The target is a DUF6968 family protein from Burkholderiales.

Target sequence: MTKDEFTPVAQRVLILHDRAAGKSGEIRIAIGQPYWIEQDVEAACPVAIDGYFGRLADIRGIDPVSALSLALKFIDELLKGLPETQALSWPDGEPYFEV

Starting nanobody, numbered sequentially: QVQLVETGGGSVQAGDSLTLSCAASERTDGIFLTGWYRQVPGKEREPVAALLTRTGITNYADSVEGRFTISRDNAKNTMYLRMSSLKPEDTAVYYCAAGERLTPFGPDFYWGQGTQVTVSS

This is the structural model for those sequences.
């Protein structure tokens, strides 16, 4: 699997609400299969927010499970860092982060 | 509109260090993501380093981990990429980029024009 492309093993679709632009739309988060960079030494997990900005570098961990866990945490921290003018909801309208 | 200008590229020898700068035309308080990307002719642009501006969390490509450091000087509205232990494989055009916000409606990622880094054996 190349660094620029991967087949997702999991995806999540959210609605991004941009109050500054007065617009809403879908964003897709993709998680790829964790893999060993060097067997029993270091692993990585591909992540992406598809559609609207460049692919991030794979998230590193001490093994594939660690890399996956850290990838999920990284995505969560990225989304929590969005500007105050943006908010996320599930497709059915429920807030993504607790109110 | 944010405009980004890279400086600091050039030709160096393997093992040398080089620092790239990316100056923004206005305050970047609304920027949530900034980073460095690079492109070798004939290949796709690849991520090098990213910084989540609100949390300070960094993300580095495998090939540069431990050698490159992304940082930001809030007072100067400038982002840096400090590159050490440079290798010929690091030869590329380096682009700084900034995302003012995620946007599902089109690109809201500002790109600089790029600066050439060439590393000789």
């Amino acid at each position: 699997m190349t660094k620029d492309e991967f087949t997702p093993v999991a995806q999540r679709v959210l609605i991004l609400h941009d109050r500054a632009a007065g617009k809403s739309g879908e964003i897709r988060i993709a998680i790829g299969q964790p893999y060993w960079i060097e067997q029993d030494v270091e692993a990585a997990c591909p992540v992406a927010i598809d559609g609207y900005f460049g692919r991030l570098a794979d998230i590193r961990g001490i093994d594939p499970v660690s890399a996956l866990s850290l990838a999920l945490k990284f995505i969560d921290e990225l989304l929590k860092g969005l500007p105050e003018t943006q908010a996320l909801s599930w497709p059915d309208g429920e807030p993504y982060f607790e109110v | 509109q944010v405009q980004l200008v890279e400086t600091g590229g050039g030709s160096v020898q393997a093992g040398d260090s080089l620092t790239l700068s990316c100056a923004a035309s206005e305050r970047t308080d609304g920027i949530f993501l900034t980073g460095w990307y690079r492109q070798v002719p004939g290949k796709e642009r690849e991520p090098v380093a990213a910084l989540l501006t609100r949390t300070g969390i960094t993300n580095y490509a495998d090939s540069v981990e431990g050698r490159f450091t992304i940082s930001r000087d809030n007072a100067k509205n400038t982002m840096y990429l400090r590159m050490s232990s440079l290798k010929p494989e690091d030869t590329a055009v380096y682009y700084c980029a900034a995302g003012e916000r995620l946007t599902p409606f089109g690109p809201d990622f500002y790109w600089g024009q790029g600066t050439q880094v060439t590393v000789s054996s």

All structures and outcomes here come from a structural model: they are plausible predictions that no experiment has checked.

The first mutant combines Leu33Arg in the binder's CDR1 with Phe105Tyr in CDR3. Leu33 rests against the target's Phe53, and Phe105 against its Lys23, Ser24 and Gly25. The mutant ranks far lower than the starting design and is dropped. The model cannot place it reliably. A charge beside a hydrophobic ring may be costly, but either mutation could be responsible.

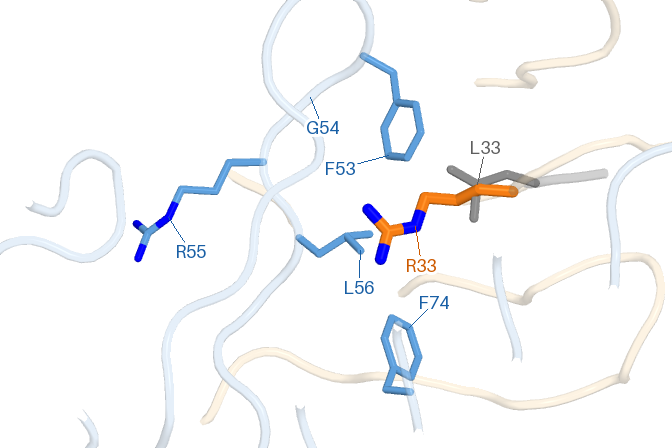
Leu33Arg overlaid on the earlier pose near target Phe53 and Leu56, with the old side chain gray, the new one orange and target residues blue. Here and below, any dashes link polar atoms that lie close in one sampled model; the discussion ignores those that don't recur across predictions.

Phe105Asp alone replaces the ring lying along target residues 23 to 25 with a small acid. This mutant ranks higher and becomes the best design so far. Asp105 makes no lasting contact, but the binder's Phe32, Leu33 and Ala50 gain packing on the target's Gly81, Tyr52 and Phe53, respectively. Removing the ring may let the nanobody settle better elsewhere.

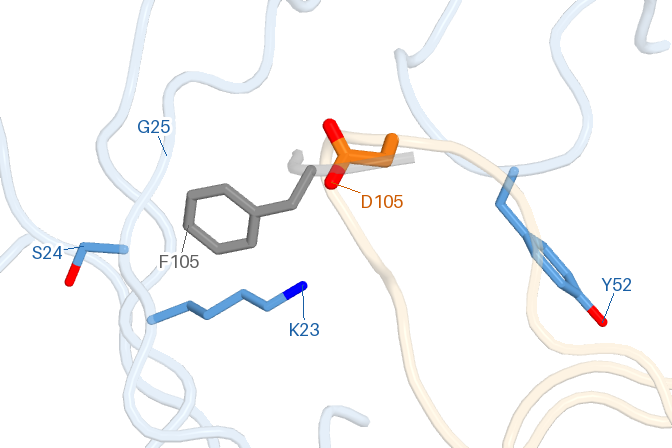
Phe105Asp beside target Lys23, Ser24 and Gly25.

Arg101Tyr changes a CDR3 residue that forms a salt bridge with the target's Asp18. Predicted binding is much weaker, so arginine stays. No dependable pose emerges, plausibly because neutral tyrosine cannot replace the charge pair.

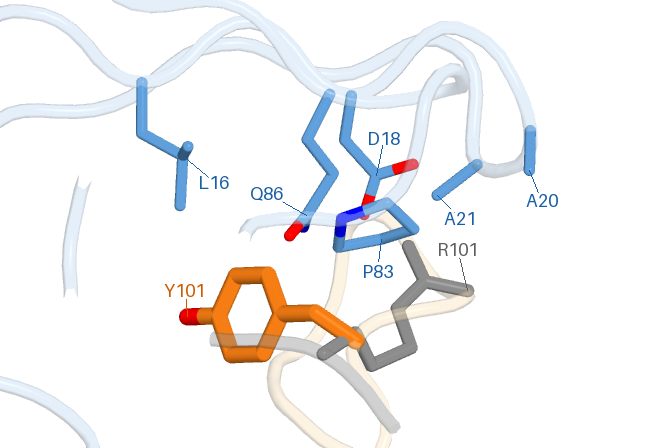
Arg101Tyr overlaid on the earlier pose near target Asp18 and Gln86.

Next come Phe32Leu in CDR1 and Pro104Ile in CDR3. Phe32 touches the target's Gly81 and Leu82, while Pro104 touches its Gly25. The pair ranks far higher, and both mutations are carried forward. The nanobody shifts: Leu32 adds the target's Leu78, and Ile104 spreads across its Leu16, Lys23, Ser24 and Gly25. The binder's framework Tyr37 also gains a hydrogen bond to the backbone of target Arg55. The branched aliphatic side chains seem to fit these surfaces better, though their contributions cannot be separated.

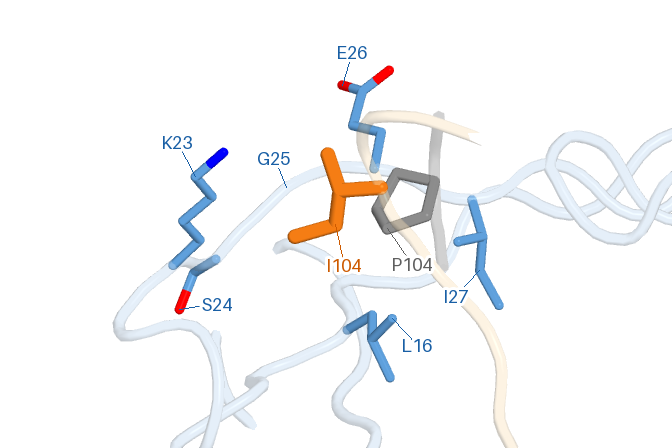
Pro104Ile beside target Leu16, Lys23, Ser24 and Gly25.

Leu32Phe is then paired with Ile57Phe in CDR2. Leu32 sits on the target's Leu78, Gly81 and Leu82, and Ile57 on its Phe74 and Glu77. This mutant is predicted to bind much more weakly and is set aside. Phe32 loses Leu82, Phe57 loses Glu77, and the binder's Tyr37 loses its hydrogen bond. One or both rings may be too bulky to sit well against the target's helix.

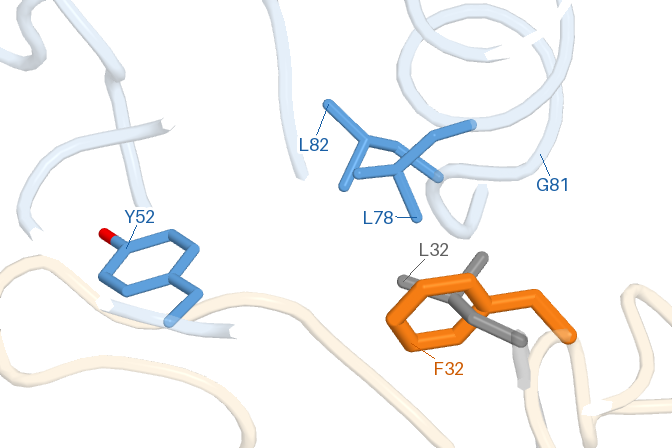
Leu32Phe near target Leu78, Gly81 and Leu82.

Another mutant combines Leu32Phe and Ile104Pro, which restore the starting residues, with Asp108Glu in CDR3. Leu32 covers the target's Leu78 region, Ile104 its strands around Leu16 and Gly25, and Asp108 grazes its Phe53. The result ranks far below the best design so far, which stands. In a shifted pose, Phe32 keeps only Gly81, Pro104 only Gly25, and Glu108 has no stable partner. The lost packing is a likely cause, although Glu108 may contribute.

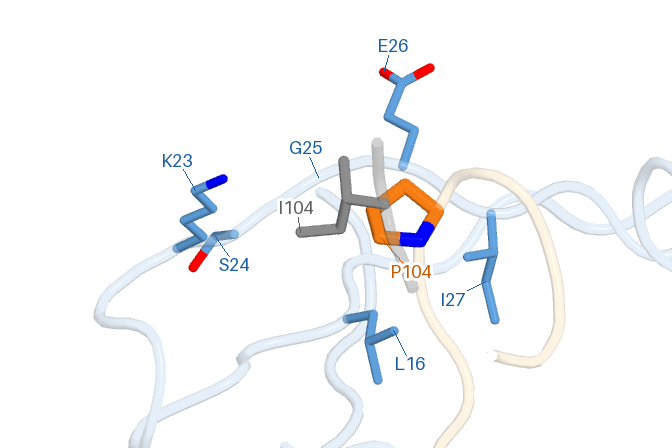
Ile104Pro near target Leu16 and residues 23 to 27.

Ile104Leu and Asp105Leu alter neighbors in CDR3. Ile104 lies across the target's strands, and Asp105, in the best design so far, forms a salt bridge with target Lys23. The mutant ranks much lower and is discarded. Leu104 reaches only Gly25, while Leu105 touches Lys23 but cannot pair with its charge. Leucine differs from isoleucine only in where it branches, so shape may matter here alongside the lost salt bridge.

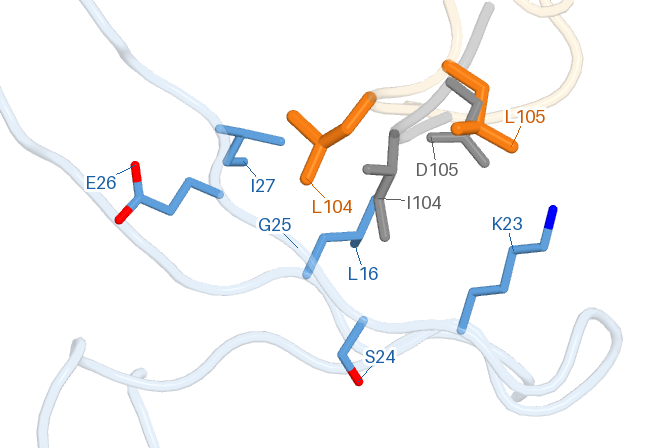
Ile104Leu and Asp105Leu near target Leu16, Lys23 and Gly25.

Leu102Tyr, Ile104His and Phe109Gly all fall in CDR3. Leu102 contacts the target's Tyr52 and Leu82 and makes a backbone hydrogen bond to its Gln86. Ile104 covers the strand patch, and Phe109 lies on the target's Tyr52, Phe53 and Gly54. Modelled binding is far weaker, and none of the three is kept. The pose is uncertain. Making two hydrophobic side chains more polar while removing another probably sacrifices too much packing.

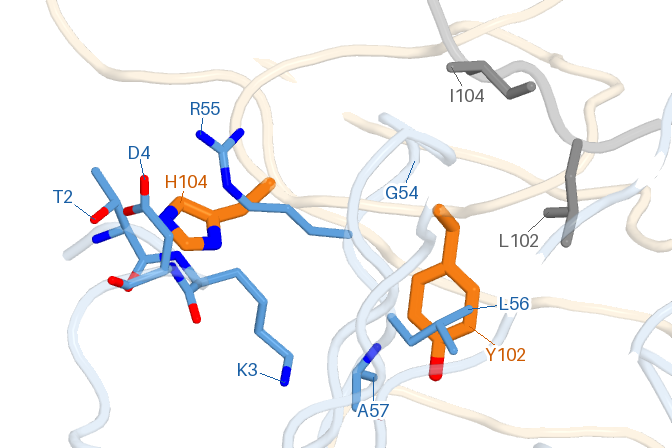
Leu102Tyr and Ile104His overlaid on the earlier pose, with target residues 2 to 4 and 54 to 57 drawn.

Gly99Ala adds a methyl group at a CDR3 position with no persistent target contact. It ranks far lower, so glycine remains. Ala99 makes no steady contact either, yet the framework loses the Tyr37 hydrogen bond and its packing on the target's Ala57 and Ile37. Local contacts do not explain this; the loop may need glycine's small size or backbone freedom.

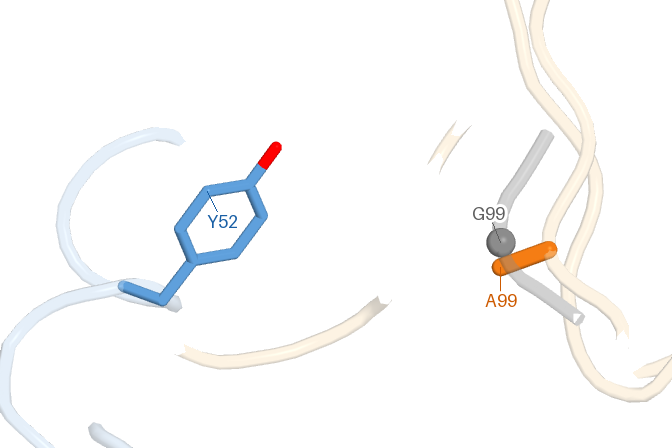
Gly99Ala with target Tyr52.

Ile104Gln and Asp105Gln put neutral amides in place of the binder's strand-packing isoleucine and the acid paired with target Lys23. The mutant is predicted to bind far more weakly and is not retained. Gln104 holds only the target's Gly25, and Gln105 merely brushes its Asp50 and Tyr52. Glutamine apparently replaces neither the hydrophobic fit nor the charge.

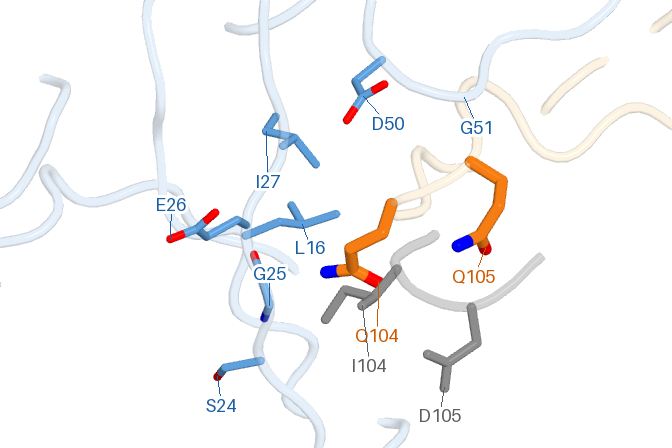
Ile104Gln and Asp105Gln near target Leu16, Gly25 and Asp50.

Arg54Asn and Asn59Asp in CDR2 are tested with Leu102His. Arg54 now only skims the target's Lys80 and Gly81. Asn59 hydrogen-bonds to the backbone of target Ala57 and touches its Ile59 and Phe74, while Leu102 sits against its Tyr52 and Leu82. This combination ranks much lower and is dropped. No convincing complex is found. Aspartate lacks asparagine's side-chain hydrogen bond donor and histidine is more polar than leucine, but no single cause can be isolated.

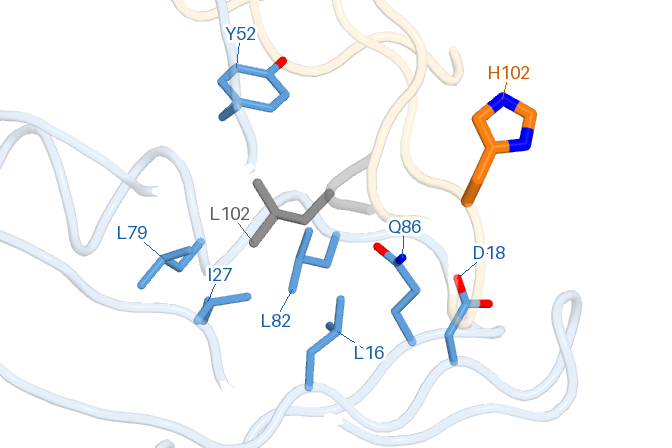
Leu102His overlaid on the earlier pose near target Tyr52, Leu82 and Gln86.

Leu52Lys changes the CDR2 residue nestled against the target's Phe74, Glu77 and Leu78. Predicted binding falls sharply, and leucine is kept. The model finds no trustworthy placement. Although Glu77 offers an opposite charge, burying lysine between the hydrophobic neighbors probably costs more than it returns.

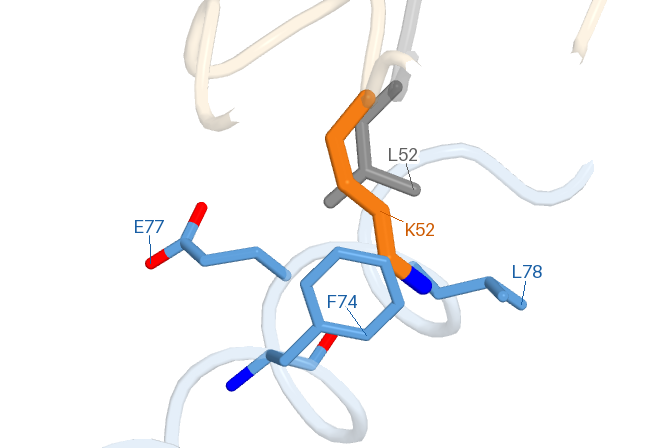
Leu52Lys overlaid on the earlier pose near target Phe74, Glu77 and Leu78.

Leu52Tyr puts an aromatic ring at the same helix contact. It too ranks far lower and is dropped, again without a reliable pose. Together, the two results suggest a snug hydrophobic site with little tolerance for extra length or polarity.

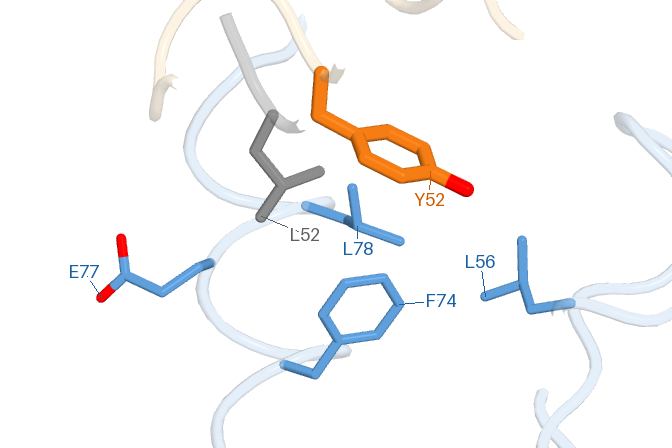
Leu52Tyr near target Leu56, Phe74, Glu77 and Leu78.

Ile31Phe, Arg54Lys and Phe109Ile span all three CDRs. Ile31 has no regular target contact, Arg54 skims the target's Lys80 and Gly81, and Phe109 lies on its residues 52 to 54. The mutant is predicted to bind more tightly and becomes the best design so far. Lys54 packs on Gly81 and hydrogen-bonds to its backbone, Ile109 keeps only Phe53, and Phe31 stays clear of the target. An amine suits an exposed carbonyl at a helix end, which may explain the gain, but none of these mutations is tested alone.

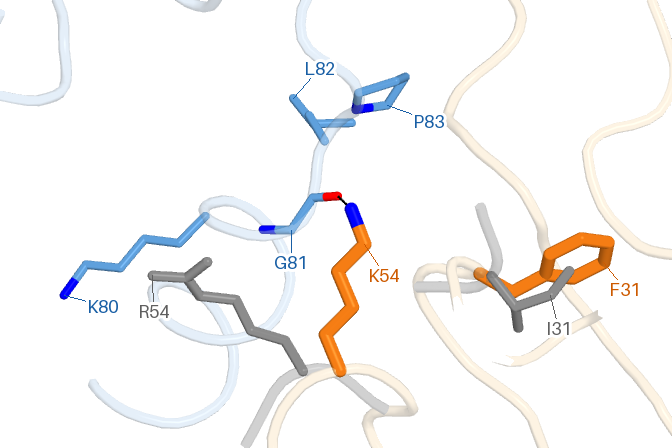
Arg54Lys and Ile31Phe, with target Lys80, Gly81 and Leu82.

Leu33Phe, Leu52Phe and Leu102Met replace three binder leucines. Leu33 grazes the target's Leu56 and Leu78, and Leu52 sits on its Phe74, Glu77 and Leu78. Leu102 contacts its Leu16, Tyr52, Phe53 and Leu82 and bonds to Gln86. The mutant ranks far lower and is set aside. The pose moves: both new rings reach the target's Phe53 and Met102 reaches its Ile49, but the binder's Tyr37 and Lys54 lose hydrogen bonds. The added bulk may create local contacts at the expense of the overall fit.

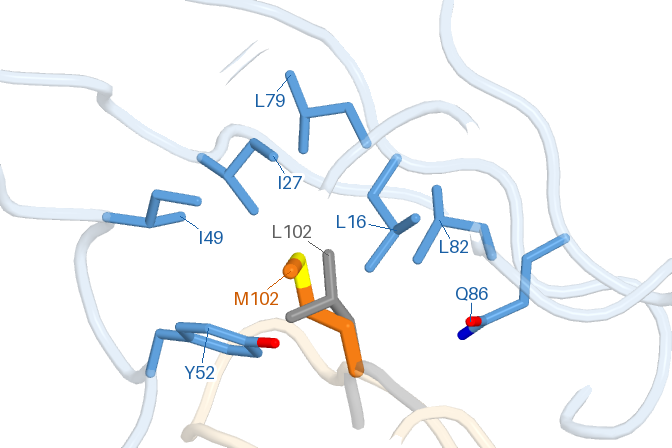
Leu102Met near target Leu16, Ile49, Tyr52 and Leu82.

Lys54Tyr replaces the binder residue that hydrogen-bonds to the backbone of target Gly81. Binding is predicted to be much weaker, so lysine stays. Tyr54 still touches Gly81 but makes no hydrogen bond, suggesting that a flexible, positively charged donor suits this spot better than a rigid ring.

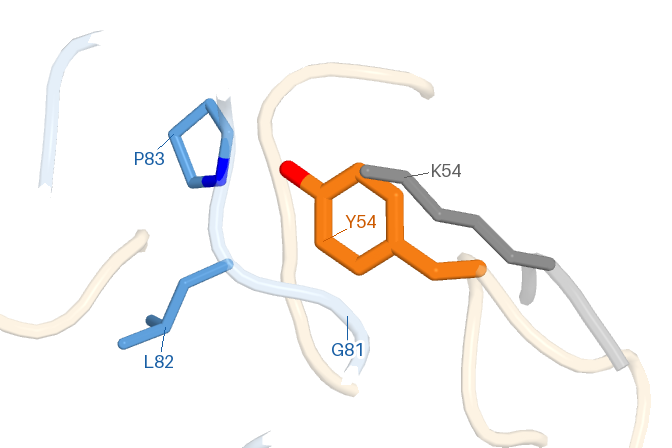
Lys54Tyr near target Gly81, Leu82 and Pro83.

The best design overall carries Ile31Phe, Phe32Leu, Arg54Lys, Pro104Ile, Phe105Asp and Phe109Ile. It ranks far higher than the start, and its interface is predicted with confidence.

Final sequence: QVQLVETGGGSVQAGDSLTLSCAASERTDGFLLTGWYRQVPGKEREPVAALLTKTGITNYADSVEGRFTISRDNAKNTMYLRMSSLKPEDTAVYYCAAGERLTIDGPDIYWGQGTQVTVSS

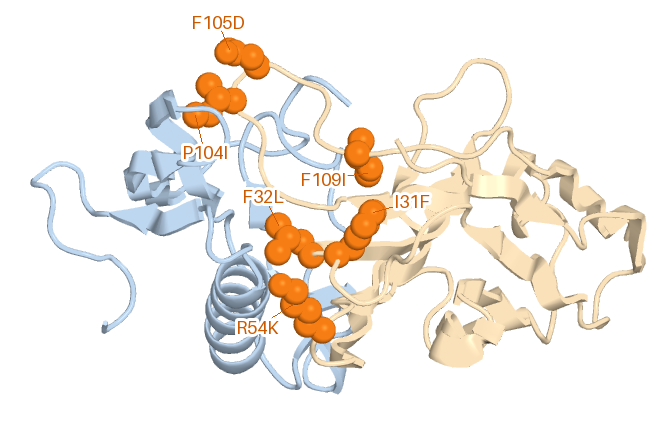
The whole final complex, with the target pale blue, the binder pale orange and side chains that differ from the start as orange spheres.

Against this target, the predictions favor aliphatic side chains that fit closely. The binder's Leu32, Leu52 and Ile57 cover the target's surface from Phe74 to Leu82. In CDR3, Leu102 sits among the target's Leu16, Tyr52, Phe53 and Leu82, Ile104 lies across its strands, and Ile109 meets its Phe53.

Around this packing, the predictions favor matched polar partners: the binder's Arg101 with target Asp18, Asp105 with target Lys23, and framework Glu65 with target Arg60. The binder's Tyr37, Lys54 and Asn59 supply hydrogen bonds to the target's backbone.

The changes to avoid, on these predictions, are lysine or tyrosine at binder position 52, tyrosine at 54 or 101, and even a methyl group at Gly99. Aromatic rings at 32, 33 or 57 and replacements for Leu102 or Ile104 also look unfavorable, though that evidence comes only from combined mutations.